Mutating an antibody Fv against Cronobacter IraM

A protein surface built from strands, loops and a helix poses a mixed chemical problem: a binder has to cover nonpolar side chains while finding partners for the polar and charged groups it takes out of water. Here the surface belongs to the anti-adapter protein IraM from Cronobacter, and the binder is an antibody Fv. Every structure and outcome below comes from computation, with nothing measured at the bench.

Target sequence: MNWRVVDSVVSTDTNSVFTLISSQQSFKLILWYKATFYLSSGDTLSINGASITVNNHPVELTLYRTTVYNARFWQTIVNSNTHCAGNHRQSVGRCGYRRKCKLLYCPFQKH

Starting Fv: VH: QITLKESGPTLVKPTQTLTLTCTFSGFSLSKSGVVLSWIRQPPGKALEWLASIFSLDLNLYNPSLKSRLTVTKDTSKNQVVLTMTNMDPVDTATYYCARLSEDGSDYWGQGTLVTVSS VL: DIQMTQSPSSLSTSVGDRVTITCRASQDIYFLLAWYQQKPGKAPKLLIYDGDSLESGVASRFSGSGSGTDFTFTISSLQPEDVATYFCQQMLFTPYTFGQGTKLEIK

Computed backbone of the complex, before any changes:
């Protein structure tokens, strides 16, 4: 079954990511996983049993939990002052979480 | 009007496989934010969530029971089927199907008691 | 797994009294908690979702409050038809675990 990534929010103090995904039939889930990988808005996620493919490439996603979409909960995640909602950043180059961020690399920054 | 009804055997012997069917009406499993869940309640004990089905290929299972559970759907018949292998007397319970929405389990079937005994 | 602990396990009180039942989660579940009523021989009925939101068609004497780990369910004025067992359920992570229940009786 194919899912489209709607949005992701990084928990910078727990080194984890919450990702909202939507199916073709508009089913929605929130994924919570280790921030060794980051799903970007517009990515296509394919789940076939135990295997996960992102944009047609197999990935090892350390999935902690899955939850049914709850709009109030999602807004709580997005609005948390300890979460990085990089998809909504307008300025390029400077991260406000740099000293506190425990990510191995920042998916919102350049190279 | 939303309804759900569980059907299947009421007596199962130890080691056998239980198959239960939930027949529902008044909603579609293909709609966003609506899924079907299986929940059981041993006599006099707490409710236990077993599984939820979102699509043919995406099911969520209780990790403690995952190796024993399979949930499938037939959207043409408005049915969801629970299969549970290697039944044991501790699995004696009332089995419910319920509609799961973002608000929780808002519509329930009447339940079916399954007794596992020799 | 997230464990849900209800208190008290049983309660006996009079018609018109205020009833308070608590539910504690073993970890932060934000507000993602539901309350159910189960009458003898019947399936559970959803009363409260998201910790504090009243389900459609549920009497206004029922209410919920709390967030994080500690949640409270209240019946403002107990009615005879409220004799039942009440359960909480966390909705944050699978398995979506339930509390062990609180049996409510009238003196």
């Amino acid at each position: 079954m194919n899912w489209r990534v709607v949005d992701s929010v990084v928990s910078t103090d727990t080194n984890s990511v919450f990702t909202l995904i939507s199916s073709q039939q508009s089913f929605k889930l929130i994924l919570w996983y280790k921030a060794t990988f980051y799903l970007s808005s517009g990515d296509t996620l394919s789940i076939n049993g135990a295997s996960i493919t992102v944009n047609n490439h197999p990935v090892e996603l350390t999935l902690y939990r899955t939850t049914v979409y709850n709009a109030r909960f999602w807004q709580t995640i997005v609005n948390s002052n300890t979460h990085c909602a990089g998809n909504h950043r307008q300025s390029v180059g400077r991260c406000g979480y740099r000293r506190k961020c425990k990510l191995l690399y920042c998916p919102f920054q350049k190279h | 009007q939303i309804t759900l009804k569980e059907s299947g055997p009421t007596l199962v012997k130890p080691t056998q496989t239980l198959t239960l069917t939930c027949t529902f009406s008044g909603f579609s499993l293909s709609k966003s934010g609506v899924v079907l869940s299986w929940i059981r309640q041993p006599p006099g004990k707490a409710l236990e969530w077993l599984a939820s089905i979102f699509s043919l290929d995406l099911n969520l299972y209780n990790p403690s029971l995952k190796s024993r559970l399979t949930v499938t759907k037939d959207t043409s018949k408005n049915q969801v089927v629970l299969t549970m292998t290697n039944m044991d007397p501790v699995d004696t319970a009332t089995y419910y199907c319920a509609r799961l929405s973002e608000d929780g389990s808002d519509y329930w079937g009447q339940g079916t008691l399954v007794t596992v005994s020799s | 797994d997230i464990q849900m602990t209800q208190s008290p396990s049983s309660l006996s009180t009079s018609v018109g009294d205020r009833v308070t039942i608590t539910c504690r989660a073993s970890q932060d579940i934000y507000f993602l908690l539901a309350w159910y009523q189960q009458k003898p021989g019947k399936a559970p009925k959803l009363l409260i979702y998201d910790g504090d939101s009243l389900e459609s068609g549920v009497a206004s004497r029922f209410s919920g409050s709390g967030s994080g780990t500690d949640f409270t369910f209240t019946i403002s004025s107990l009615q005879p038809e409220d004799v039942a067992t009440y359960f909480c359920q966390q909705m944050l992570f699978t398995p979506y675990t339930f509390g062990q229940g609180t049996k409510l009786e009238i003196k």

Binder residues carry HC or LC for the heavy or light chain, and residues without a prefix belong to IraM. Numbering runs sequentially along each chain and follows no antibody scheme.

Mutant HC L60E with LC L92F shows a predicted gain in affinity over the starting Fv. The start has no reliable placement on IraM, whereas the mutant settles with HC Glu60, in CDR-H2, against Thr66 and LC Phe92, in CDR-L3, against Phe73. A polar side chain beside threonine and a ring beside phenylalanine are both plausible matches, though their contributions cannot be separated. This mutant becomes the current lead.

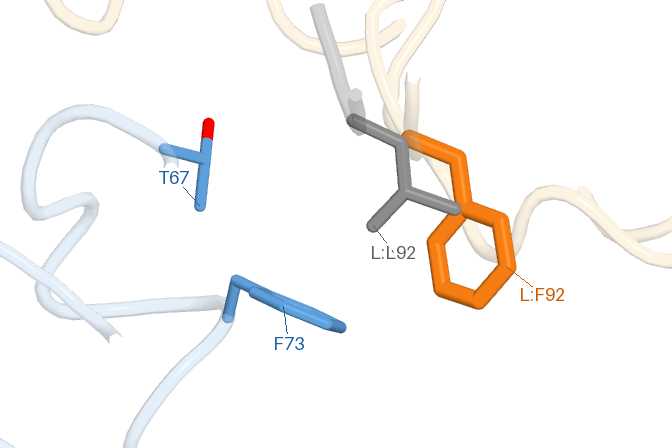
LC L92F near Thr67 and Phe73, with the old side chain in gray, the new one in orange and target residues in blue. Here and below, any dashes link polar atoms that lie close in one sampled model; the text follows the consensus of the predictions, so the two can differ.

The HC K31Y with LC T94Y form is predicted to perform worse than the current lead. HC Tyr31 rests on Gln25, which the lysine only grazed. LC Tyr94, however, gives up the threonine's backbone hydrogen bond to Arg65 and merely brushes Tyr64 and Arg65, while LC Tyr96 loses its hydrogen bond to Thr67. New contacts from LC Asp50 and LC Phe92 apparently do not compensate.

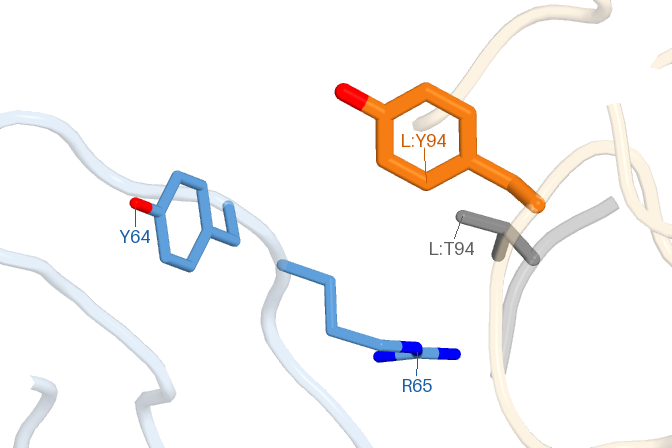
LC T94Y beside Tyr64 and Arg65.

HC E60N with LC F93E is expected to weaken binding. HC Asn60 lets go of Thr66. LC Glu93 forms a salt bridge with Arg65 but drops the phenylalanine's packing against Trp32, and the hydrogen bonds from LC Thr94 to Arg65 and from LC Tyr96 to Thr67 disappear. The new charge pair seems too little to offset these losses.

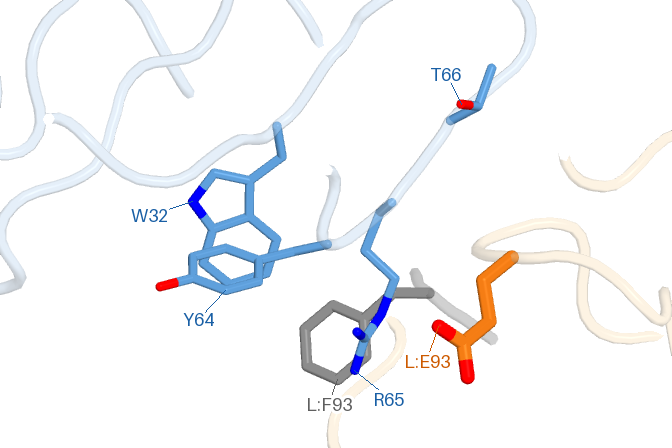
LC F93E with Trp32, Tyr64, Arg65 and Thr66.

Mutant HC K31H/S55W gives a computed loss in affinity. In the current lead, HC Lys31 skims Gln25 and HC Ser55 sits against Trp3. The mutant cannot be placed with confidence, so there are no new contacts to read. An indole may be too large for the serine's space, but that is conjecture.

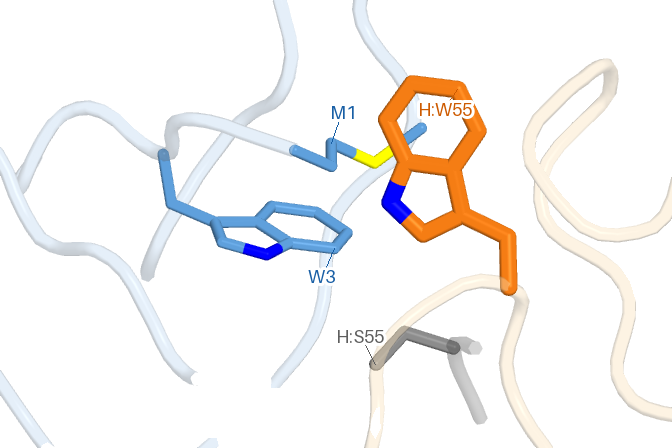
HC S55W near Met1 and Trp3, with the mutant laid onto the earlier design's pose.

The HC S32I with LC F92T form is modelled as far worse than the current lead, and its binding position is again uncertain. HC Ser32 had only a glancing contact with Phe27, while LC Phe92 lay against Phe73. Removing that ring is a plausible cause, although the isoleucine could also disturb CDR-H1.

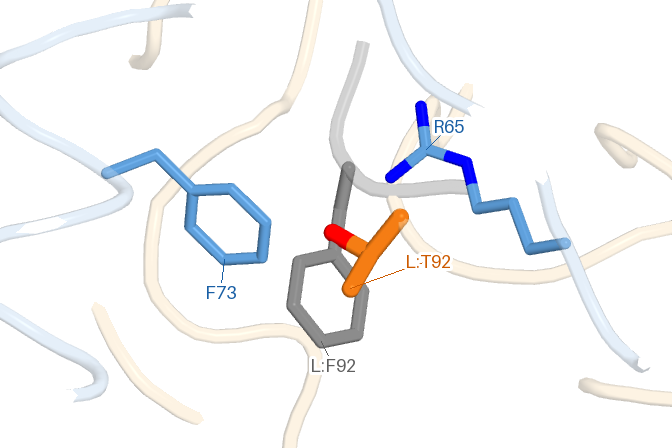
LC F92T with Arg65 and Phe73.

HC D57G with LC F31Y/L32F is expected to weaken binding greatly. Each mutation alters a residue in contact: HC Asp57 with Asn48, LC Phe31 with Arg72 and Phe73, and LC Leu32 with Asn70 and Phe73. No dependable complex emerges. Larger CDR-L1 side chains may crowd the target helix, or glycine may loosen CDR-H2.

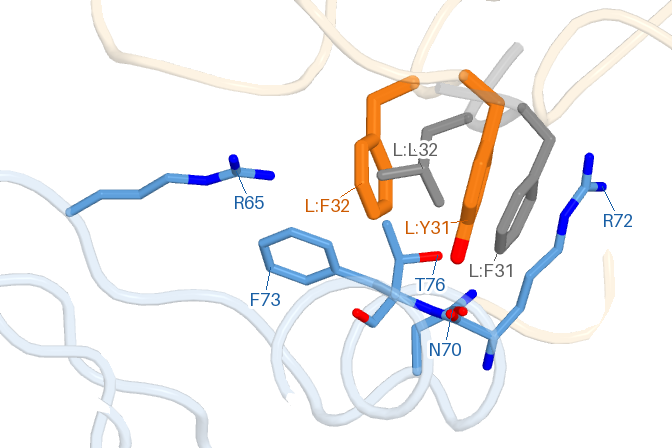
LC F31Y/L32F with Asn70, Arg72, Phe73 and Thr76.

Mutant LC Y96E shows a large predicted gain in affinity. The tyrosine made a hydrogen bond to Thr67, whereas the glutamate lies along Arg65 and forms a salt bridge with it. HC Glu60 now pairs with the same arginine, LC Tyr30 reaches Ile77, and LC Asp50 gains a backbone hydrogen bond to Arg72. Arg65 loses its packing with LC Phe93 and its backbone hydrogen bond with LC Thr94. This lone mutation earns the credit, probably because a guanidinium group can engage carboxylates from both antibody chains at once. The mutant becomes the current lead.

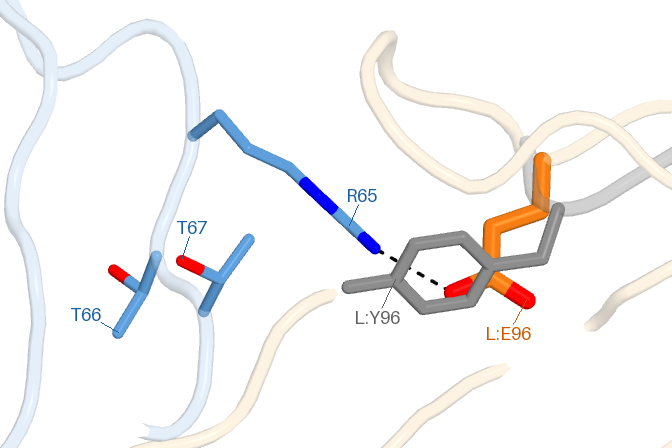
LC Y96E with Arg65, Thr66 and Thr67.

The LC Y30F/F31H/F93L form is predicted to perform far worse than the current lead. LC Phe30 keeps Phe73 but trades Ile77 for Thr76. LC His31 retains the packing against Arg72 and Phe73 and adds a hydrogen bond to Arg72, and LC Leu93 still meets Trp32. Elsewhere, HC Glu60 loses a hydrogen bond to Thr66. These modest shifts do not explain so large a drop.

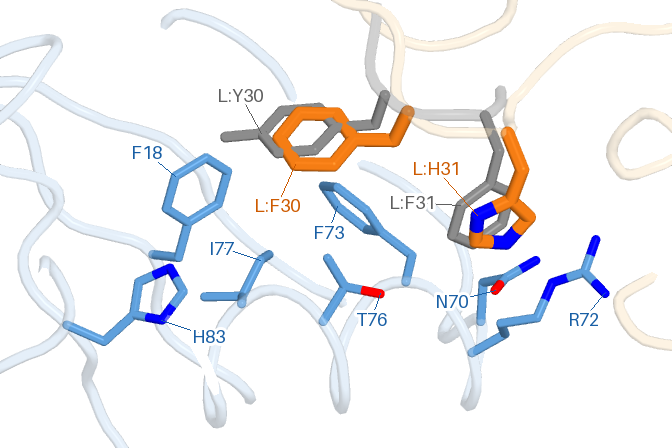
LC Y30F/F31H among target residues including Arg72, Phe73, Thr76 and Ile77.

LC T94Y, now on its own, is expected to weaken binding. The threonine's hydrogen bond to Arg65 gives way to tyrosine packing there and a hydrogen bond to the Thr66 backbone. Meanwhile HC Glu60 loses both its salt bridge with Arg65 and its own bond to that backbone. The bulky ring appears to make its contacts at a neighbor's expense.

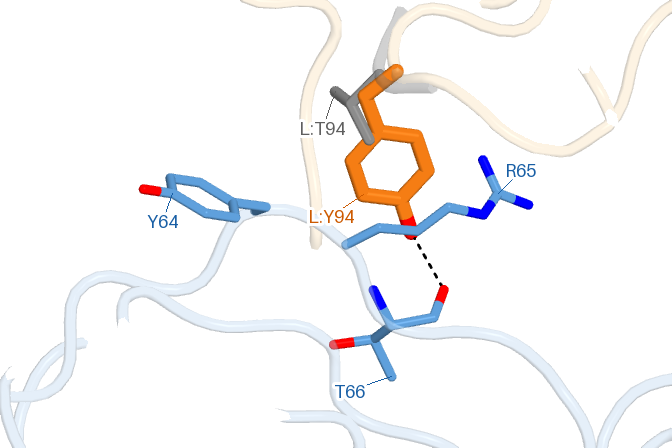
LC T94Y with Tyr64, Arg65 and Thr66.

Mutant HC G33M/E60Y with LC S53W gives a large computed loss in affinity and no trustworthy pose. HC Gly33 had lightly touched Phe27 and Val68, as LC Ser53 had Arg72. HC Glu60 held a salt bridge to Arg65 and hydrogen bonds to Thr66. Losing that carboxylate is a likely cost, but added bulk at the other positions may also matter.

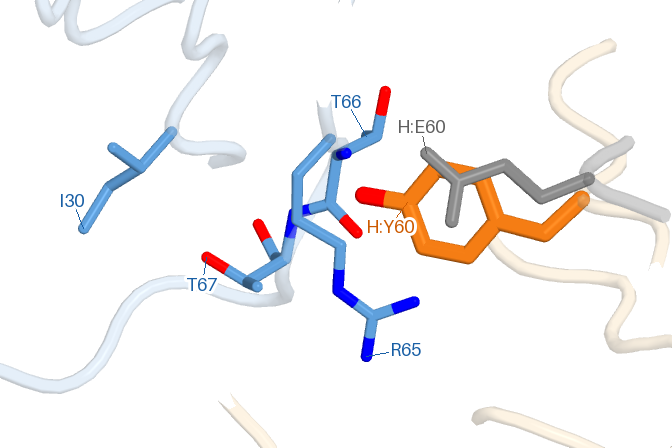
HC E60Y near Ile30, Arg65, Thr66 and Thr67, with the mutant laid onto the earlier design's pose.

The HC F54L with LC M91S form is modelled on a par with the current lead and is not carried forward. HC Leu54 keeps Thr66 but no longer reaches Leu29, Thr67 or Val68. LC Ser91 preserves the backbone hydrogen bond to Arg65, which needs no particular side chain. HC Glu102 picks up Tyr69, and HC Glu60 loses a hydrogen bond to Thr66. The phenylalanine's wider footprint may be dispensable, or its loss may be offset.

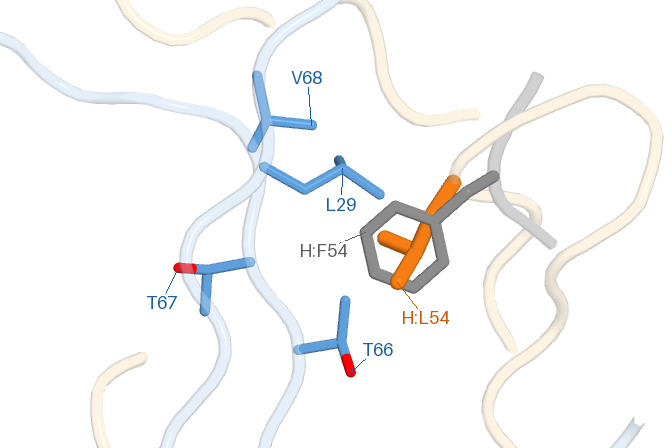
HC F54L with Leu29, Thr66, Thr67 and Val68.

LC F31Y/D50S is expected to weaken binding. LC Tyr31 stays on Arg72 but leaves Phe73, and LC Tyr30 slips off Ile77. LC Ser50 reproduces the aspartate's hydrogen bonds to Asn70 and Arg72. Thinner aromatic cover of the helix could account for the result, as could the removal of a negative charge near Arg72.

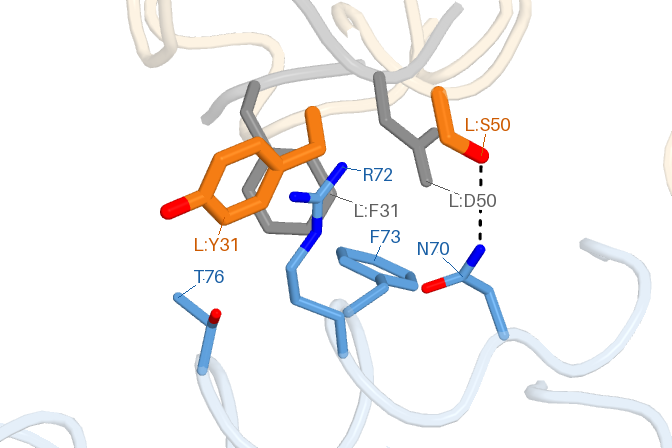
LC F31Y/D50S with Asn70, Arg72, Phe73 and Thr76.

Mutant HC E102M with LC M91W shows a predicted loss in affinity. HC Met102, in CDR-H3, keeps the glutamate's contact with Val68 and adds Asn70, while LC Trp91 retains the backbone hydrogen bond to Arg65. The only contact lost is that of LC Tyr30 with Ile77, so the cause remains unclear.

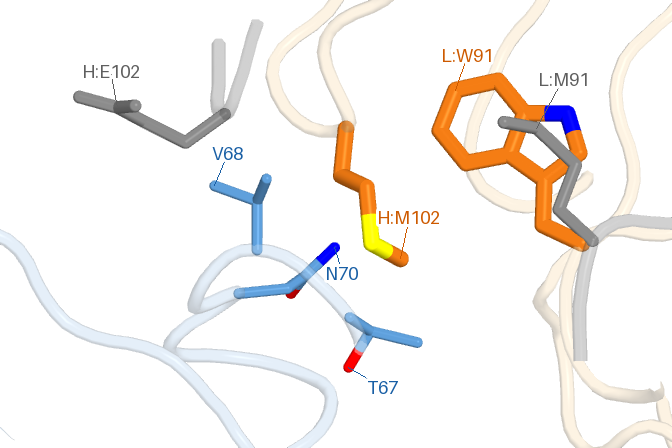
HC E102M and LC M91W near Thr67, Val68 and Asn70, with the old binder laid onto the new pose.

The HC L58V with LC D50E form is computed to perform worse than the current lead. HC Val58 keeps Ile47 and exchanges Thr66 for Trp3 and Leu29. LC Glu50 bonds to Asn70 and Arg72 just as the aspartate did. Both mutations preserve chemistry while changing reach, and the contacts offer no clear reason for the decline.

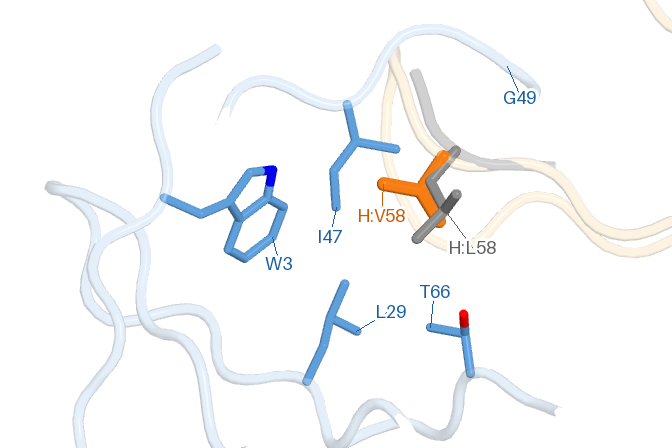
HC L58V with Trp3, Leu29, Ile47, Gly49 and Thr66.

HC G33N/L56V with LC T94V is expected to improve binding. Where glycine hardly met the target, HC Asn33 lies against Phe27 and hydrogen bonds to the Lys28 backbone. HC Val56 nestles against Trp3 and Ile47, whereas the leucine had no stable contact. LC Val94 replaces a hydrogen bond to Arg65 with packing and, unlike tyrosine, leaves the HC Glu60 salt bridge intact. HC Glu60 does lose a hydrogen bond to Thr66, and LC Tyr30 loses Ile77. The added heavy-chain contacts plausibly outweigh this, though no mutation is isolated. The mutant becomes the current lead.

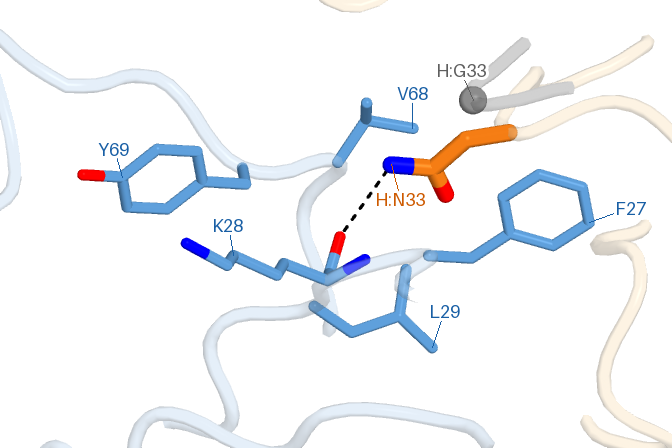
HC G33N with Phe27, Lys28, Leu29, Val68 and Tyr69.

Mutant HC E60W with LC E96D gives a predicted loss in affinity. HC Trp60 spreads over Leu63, Tyr64, Arg65 and Thr66, but gives up the salt bridge to Arg65 and the hydrogen bond to the Thr66 backbone. The shorter LC Asp96 keeps its salt bridge without packing against Arg65, and a backbone hydrogen bond to that arginine moves from LC Phe92 to LC Phe93. Broader contact seems a poor substitute for well-placed charge.

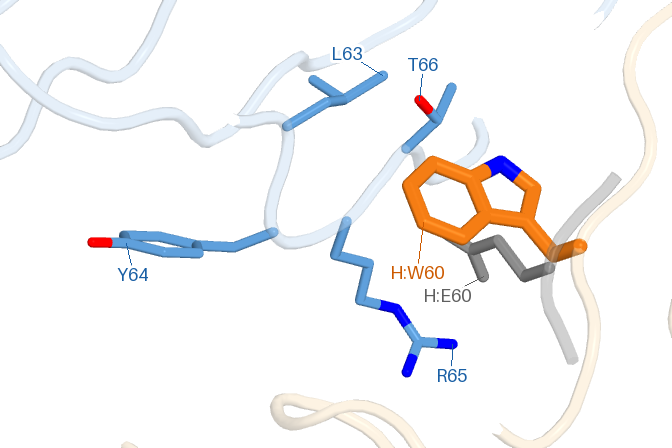
HC E60W with Leu63, Tyr64, Arg65 and Thr66.

The best design overall carries HC G33N/L56V/L60E and LC L92F/T94V/Y96E. It is predicted to bind far better than the starting Fv, and its modelled interface is confident.

Final Fv: VH: QITLKESGPTLVKPTQTLTLTCTFSGFSLSKSNVVLSWIRQPPGKALEWLASIFSVDLNEYNPSLKSRLTVTKDTSKNQVVLTMTNMDPVDTATYYCARLSEDGSDYWGQGTLVTVSS VL: DIQMTQSPSSLSTSVGDRVTITCRASQDIYFLLAWYQQKPGKAPKLLIYDGDSLESGVASRFSGSGSGTDFTFTISSLQPEDVATYFCQQMFFVPETFGQGTKLEIK

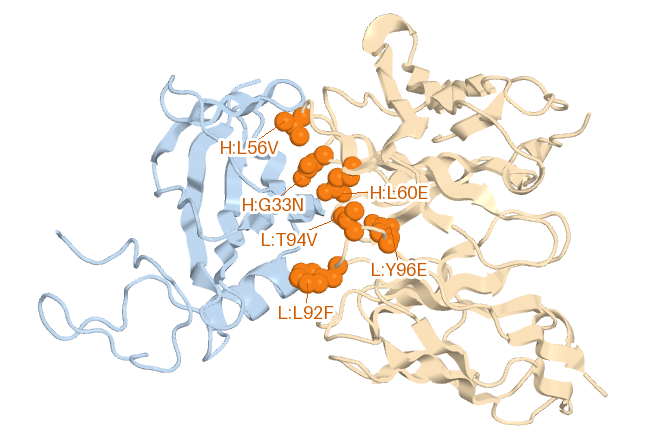
The whole final complex, with IraM in pale blue, the Fv in pale orange and side chains that differ from the start as orange spheres.

The predictions favor, above all, acidic side chains around Arg65. LC Glu96 has the clearest support, and every mutant that replaces HC Glu60 falls back, although always alongside other mutations. Placement seems to matter, since a salt bridge from LC position 93 does not rescue its mutant. Nearby, LC position 94 suits a compact threonine or valine better than tyrosine.

They also favor nonpolar cover of the target's aromatic residues: LC Tyr30, LC Phe31, LC Leu32 and LC Phe92 around Phe73, and LC Phe92 and LC Phe93 on Trp32. At the polar edge, LC Asp50 bonds to Asn70 and Arg72, and LC Asp52 pairs with Arg72. On the other side, aliphatic HC Val56 and HC Leu58 meet Ile47, HC Asn33 offers an amide to the Lys28 backbone, and HC Phe54 covers Thr66 through Val68, though leucine is tolerated there in one combination.

The changes to avoid, on these predictions, are trading the glutamates at Arg65 for bulk, altering the light-chain cluster around Phe73, and putting large side chains in place of small ones at the rim. Most of these warnings rest on combined mutations, so they apply more firmly to regions than to single residues.